Interviewer: Which surface does this nanobody cover?

Designer: A mostly helical face of the CARD domain of a putative pig inhibitor of apoptosis, mixing hydrophobic and charged side chains. All structures and changes in binding here are predicted, not measured.

Interviewer: Here are the sequences, numbered sequentially rather than by an antibody scheme.

Target: EPPNDLSLIRKNRMALFQHLTCVLPILDSLLIARVISEQEHDVIKQKTQTSLQARELIDIILVKGNYAATIFKNSLQEIDPMLYKHLFVQQ

Starting binder: QVQLQESGGGLVQPGGSLRLSCAASGSTYSIYLMGWYRQAPGKQREPVAISANGGEKVYAEPVKGRFTISRDNAQNKVYLQMNSLKPEDTAVYYCWLLRIRSRKDSWGQGTQVTVSS

In silico complex, binder last:
């Protein structure tokens, strides 16, 4: 049974909190894809620490489901390919 | 710039099938998502299915098991096979593409799908 994108993100939740730094471009992709609202986007954007932004982003993806998870995974692959490979390829 | 051209919509009876096609022209060298959204009258445009460049597919719950998205990366085409159609599937269906790095999307003009007796 291959894991789905949501389960992979859940499995890597803590590593994403610690290492994800390019939060805002991924957040924009979710808004463009209509997965999150303007309000959800703005709440995360206003946080002053990248670690808080990453925590809220990952937690909102886990709430929104597989559609959001797929957008996140593909966005990470483009934006931070080294983190992508570390978390999703080399496990 | 990416331009999207849709085809395949129409009128069909409940239980019937349709296949939508969408061709993308323009950039072919970046990671992107392609998919289908739909909008029924008076409702918000909602996702139906997406296909990622790496082959992952995601479906909205109301269409799982009935719709199949497929993608031809060599020709930059995406397809939506719609089986077991229901009146609630009636909507304008839009092809959609997202270029992740530039954070720019593109939409087709829409193709009407009508499911009625």

Each mutant builds on the incumbent, the best binder so far. Would Val58 to Leu, Leu98 to Phe and Arg103 to Leu bind better or worse?

Designer: Far worse, by prediction. Val58 in CDR2 originally meets target Asn66, Tyr67 and Thr70. In CDR3, Leu98 touches target Ser29, and Arg103 forms a salt bridge with Asp28. The mutant has no reliable placement, so its contacts are unknown.

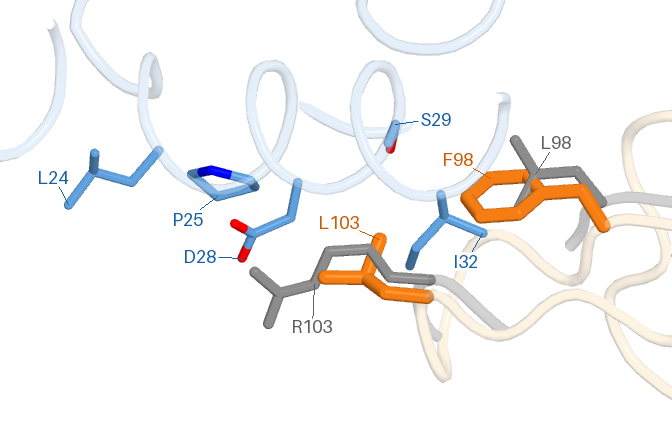
Arg103 to Leu and Leu98 to Phe near target Asp28, Ser29 and Ile32, with old side chains gray, new ones orange and target residues blue. Throughout, dashed lines are the polar contacts of just the one model drawn; the discussion ignores those that don't recur across predictions.

Interviewer: Ala52 to Phe, Leu98 to Phe and Arg103 to Gly: tighter or looser?

Designer: Much looser, the prediction says. Ala52 in CDR2 only grazes target Thr70 and Asn74. Phenylalanine offers more reach, while glycine removes the side chain at 103, but no clear binding arrangement emerges to separate their effects.

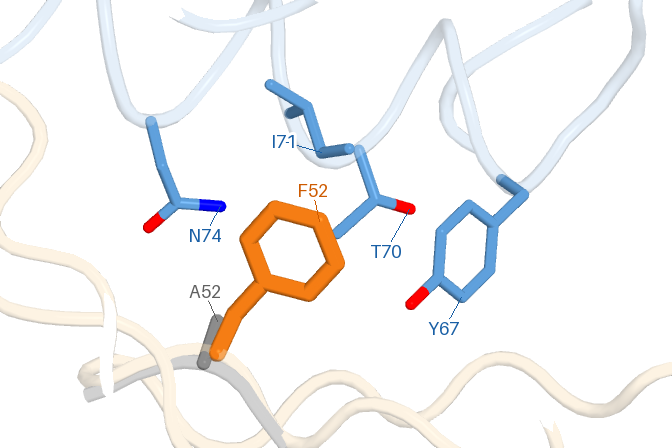
Ala52 to Phe, overlaid near target Thr70, Ile71 and Asn74.

Interviewer: Do Leu98 to Ile and Asp105 to Thr bring stronger binding?

Designer: No, predicted binding weakens sharply. These CDR3 residues lie against target Ser29 and Ile32, respectively. Both replacements branch close to the backbone, which might disturb the loop.

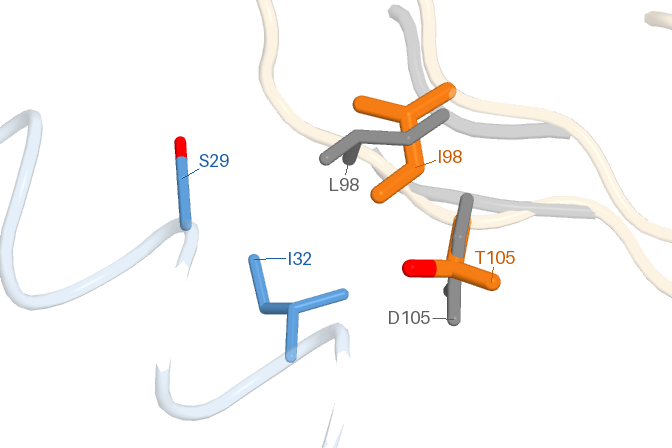
Leu98 to Ile and Asp105 to Thr, overlaid near target Ser29 and Ile32.

Interviewer: With Thr28 to Val and Val58 to Leu, would binding suffer?

Designer: Yes, it is expected to. The binder's Thr28, in CDR1, has no lasting contact, and leucine lengthens the side chain beside target Tyr67. The mutant's position is uncertain, and the contacts don't explain the loss.

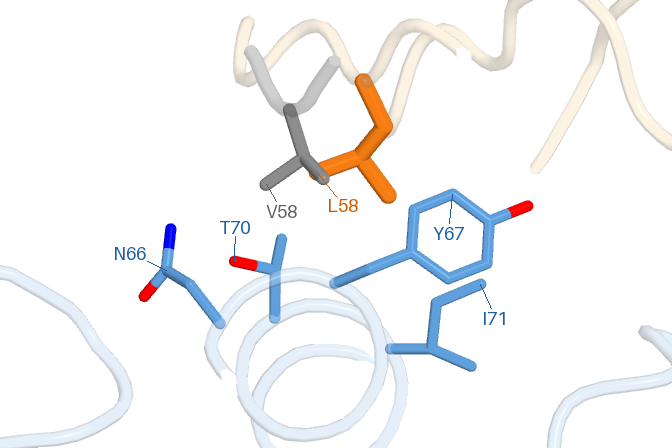
Val58 to Leu near target Asn66, Tyr67, Thr70 and Ile71.

Interviewer: Would Leu33 to Phe, Arg101 to Lys and Arg103 to Ile strengthen the grip?

Designer: No, the modelled grip weakens greatly. Leu33 in CDR1 rests on target Ile71 and Asn74, and Arg101 in CDR3 on Glu78. Lysine keeps the charge at 101 and isoleucine drops it at 103, but no mutation can be blamed alone.

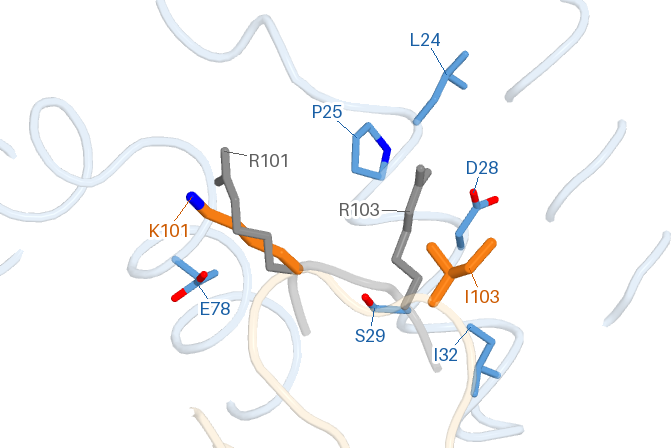
Arg103 to Ile and Arg101 to Lys, overlaid near target Asp28 and Glu78.

Interviewer: Is Ile100 to Val with Lys104 to Thr better or worse?

Designer: Worse, as computed. Both sit in CDR3, where Ile100 covers target Asn74, Ser75 and Glu78, and Lys104 has no steady partner. The shorter valine may cover less, though its placement is unresolved.

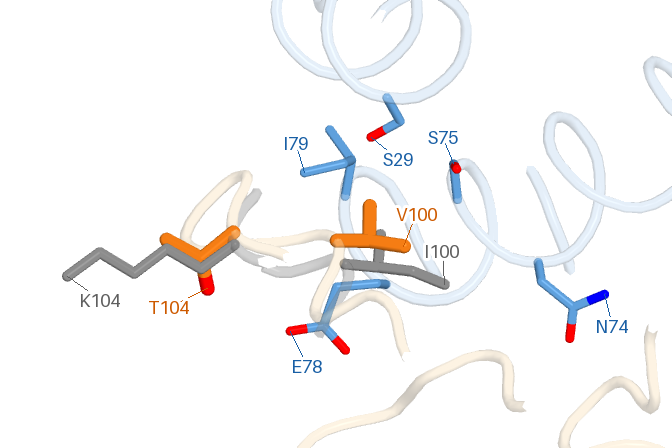
Ile100 to Val and Lys104 to Thr, with target Asn74, Ser75 and Glu78.

Interviewer: Your verdict on Ile50 to Leu, Asn53 to Gly and Glu56 to Phe?

Designer: Far looser in the model. In CDR2, Ile50 touches target Tyr67, Asn53 has no stable partner, and Glu56 pairs with target Lys73, despite the like-charged Asp5 nearby. Phenylalanine cannot form that salt bridge, a plausible cost.

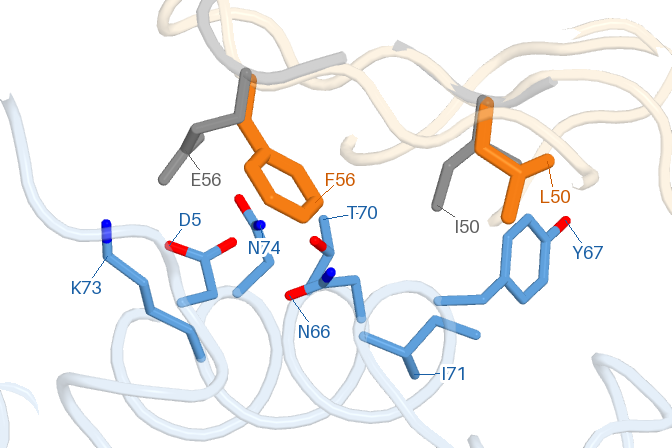
Glu56 to Phe and Ile50 to Leu, overlaid near target Asp5, Tyr67 and Lys73.

Interviewer: Does binding improve with Ala52 to Val, Leu98 to Tyr and Arg101 to Met?

Designer: No, it is predicted to fall steeply. Valine adds bulk near target Thr70, tyrosine brings a polar ring toward Ser29, and methionine removes a positive charge beside Glu78. Without a trustworthy structure, the cause stays open.

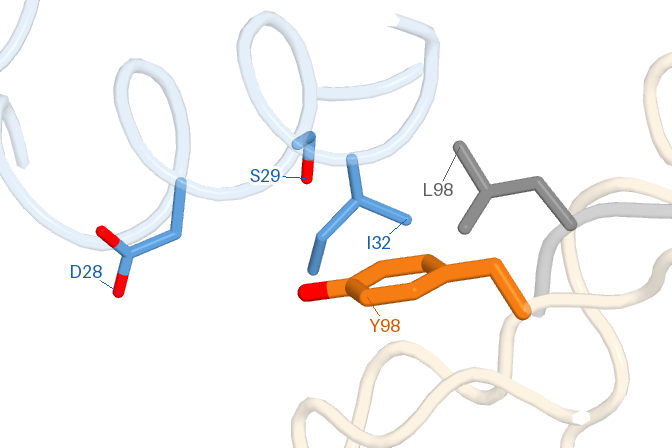
Leu98 to Tyr near target Asp28, Ser29 and Ile32.

Interviewer: Would Glu56 to Asp and Ile100 to Leu hurt binding?

Designer: Yes, according to the prediction. Aspartate keeps the charge but may fall short of target Lys73, while leucine changes the shape facing Ser75 and Glu78. The new contacts cannot be made out.

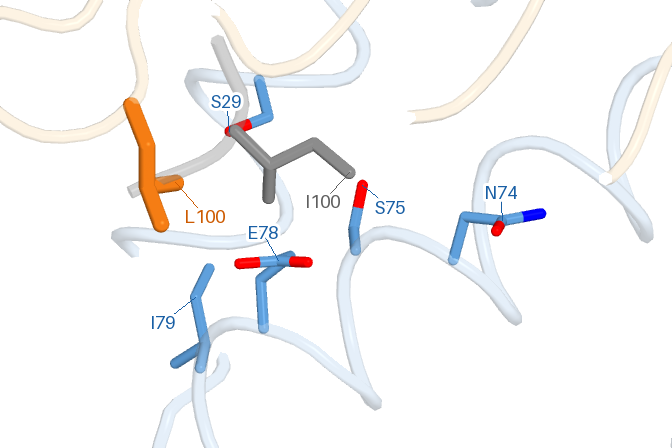
Ile100 to Leu near target Asn74, Ser75 and Glu78.

Interviewer: Would Leu33 to Asn and Ile100 to His firm up the hold?

Designer: No, the computed hold is much weaker. Both put polar groups where hydrophobic side chains cover the target helix from Ile71 to Glu78. That may sacrifice packing, though the mutant settles nowhere convincing.

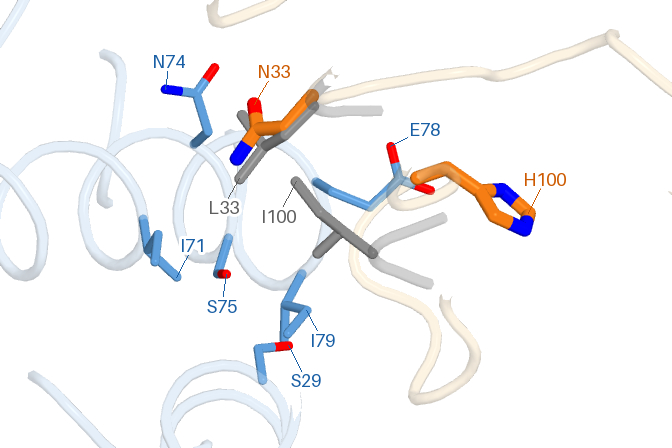
Ile100 to His and Leu33 to Asn, overlaid near target Ile71, Asn74 and Glu78.

Interviewer: Would Leu33 to Trp, Ala52 to Phe and Leu98 to Phe bind better or worse?

Designer: Far better, by prediction, and this becomes the incumbent. Trp33 keeps target Ile71 and Asn74 and adds Ser75. Phe52 lies against target Thr70, Ile71 and Asn74, which alanine hardly reaches, and Phe98 extends from Ser29 to Ile32. The binder's Glu56 gains a hydrogen bond to Asn74, and its Trp96 reaches Ile32. Meanwhile, Ile50 loses target Tyr67, Val58 loses Asn66 and Ile100 loses Asn74.

The broad rings probably fill space between the proteins. Both phenylalanines also appear in the poorly scoring Gly103 mutant, so the credit belongs to the combination.

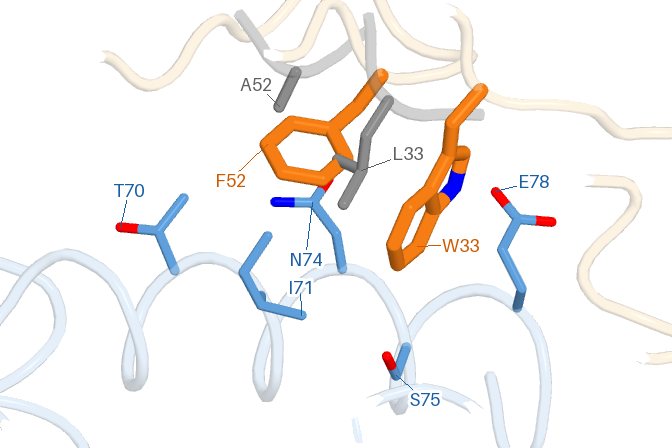
Leu33 to Trp and Ala52 to Phe near target Thr70, Ile71, Asn74 and Ser75.

Interviewer: Val58 to Thr, Arg101 to Val and Arg103 to Gly: tighter or looser?

Designer: Much looser is the prediction. Threonine adds polarity beside target Tyr67, valine replaces an arginine now just brushing Glu78, and glycine gives up contact with Pro25 and Asp28. Lost packing could contribute, but no dependable structure confirms it.

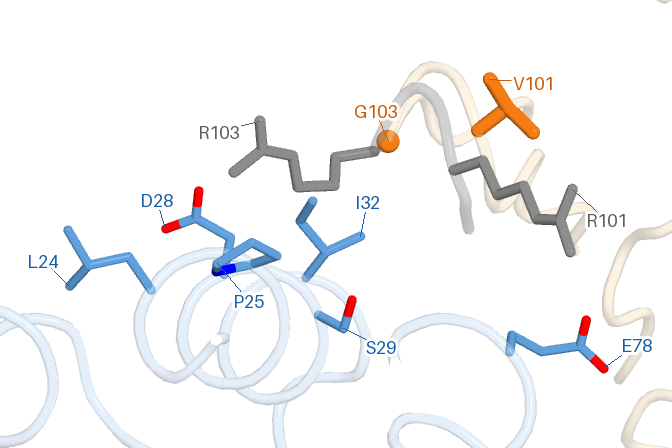
Arg103 to Gly and Arg101 to Val, overlaid near target Pro25, Asp28 and Glu78.

Interviewer: Do Phe52 to Tyr, Val58 to Ile and Phe98 to Tyr give stronger binding?

Designer: No, modelled binding weakens, and the binder shifts. Tyr98 hydrogen-bonds to target Asp28, but Tyr52 keeps only Asn74, and Ile58 merely skims the surface. Trp33 leaves target Ile71 and Asn74 for Ser29 and Ile79. The new polar contact apparently cannot repay the disrupted packing.

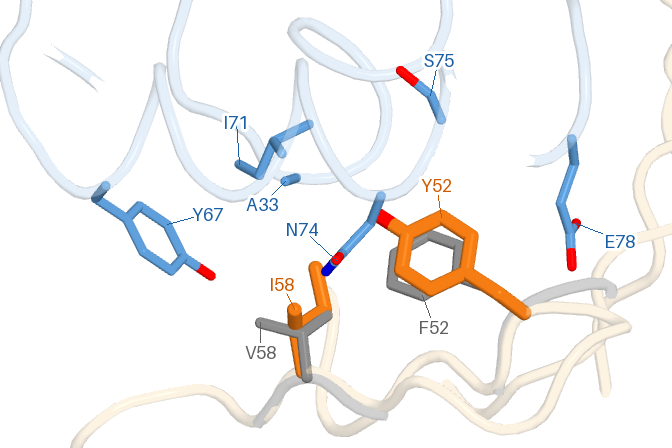
Phe52 to Tyr and Val58 to Ile near target Tyr67, Ile71 and Asn74, with the old binder laid onto the new pose.

Interviewer: Would binding suffer from Val58 to Leu and Arg103 to Leu?

Designer: No, predicted binding improves, making this the incumbent. Leu58 keeps target Tyr67 and Thr70 and adds Ile71. Leu103 gives up the salt bridge but still touches target Pro25 and Asp28, and gains Ser29.

This mutant differs from the very first only by Trp33 and Phe52. Those rings may seat the binder so that the leucines' extra packing pays.

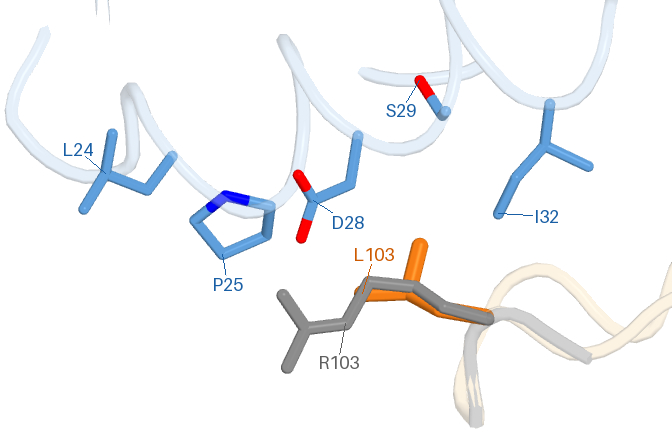
Arg103 to Leu near target Pro25, Asp28 and Ser29.

Interviewer: Would Asn53 to Gly, Leu58 to Lys and Leu103 to Ala strengthen the grip?

Designer: No, the expected grip is far weaker. Glycine removes the hydrogen bond Asn53 now makes to target Glu78, lysine brings charge toward Tyr67 and Ile71, and alanine offers Pro25 less surface. Any could matter, and the placement is unreliable.

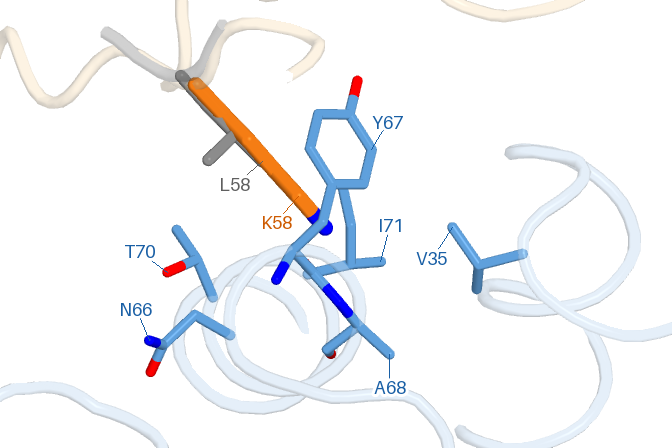
Leu58 to Lys, overlaid near target Tyr67, Thr70 and Ile71.

Interviewer: And Trp33 to Gln with Leu103 to Met, better or worse?

Designer: Far worse, as computed. Glutamine removes the broad ring covering target Ile71, Asn74 and Ser75, and methionine is more flexible beside Pro25. Losing the ring seems the likelier cause, but neither mutation is isolated.

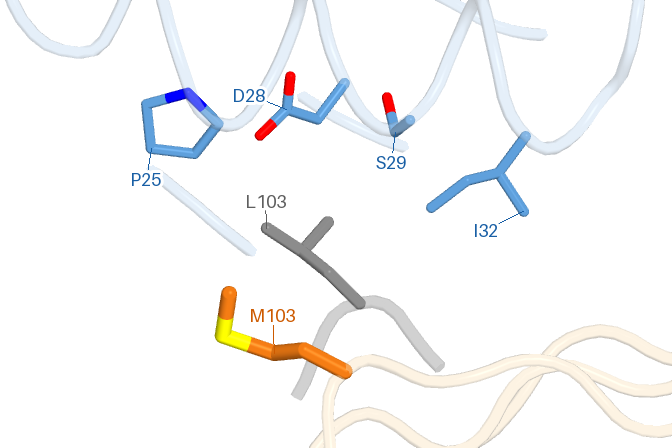
Leu103 to Met, overlaid near target Pro25, Asp28 and Ser29.

Interviewer: Which design comes out best?

Designer: The one carrying Trp33, Phe52, Leu58, Phe98 and Leu103. It has a confidently modelled interface and is predicted to bind far better than the start.

Final binder: QVQLQESGGGLVQPGGSLRLSCAASGSTYSIYWMGWYRQAPGKQREPVAISFNGGEKLYAEPVKGRFTISRDNAQNKVYLQMNSLKPEDTAVYYCWLFRIRSLKDSWGQGTQVTVSS

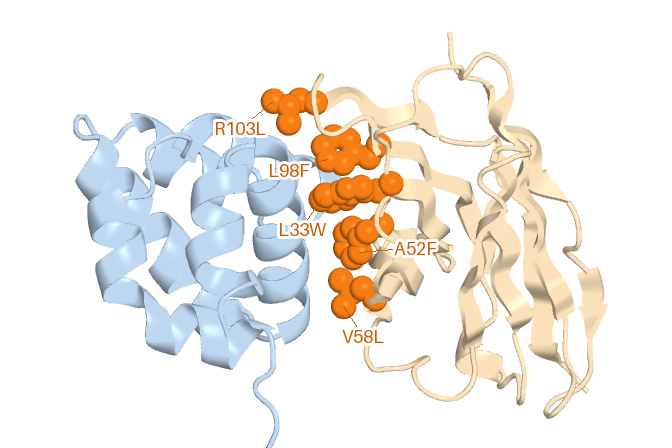
The final complex, with the target pale blue, the binder pale orange and side chains differing from the start as orange spheres.

Interviewer: What does this target want from a binder?

Designer: The predictions favor broad hydrophobic coverage of two patches. Binder Trp33, Phe52 and Leu58 cover the target helix from Tyr67 to Ser75, while Phe98 and Leu103 cover Pro25 to Ile32. The leucines help only with the rings in place.

The favored design also keeps Ile100 against target Ser75 and Glu78, Glu56 paired with Lys73, and Asn53 and Arg101 as polar partners for Glu78. Its framework Tyr37 hydrogen-bonds to the backbone of target Ala33.

The predictions argue against polar replacements at binder positions 33, 58 and 100, tyrosines at 52 and 98, and very small residues at 103. Since mutations always come in groups, those warnings apply most firmly to the combinations tried.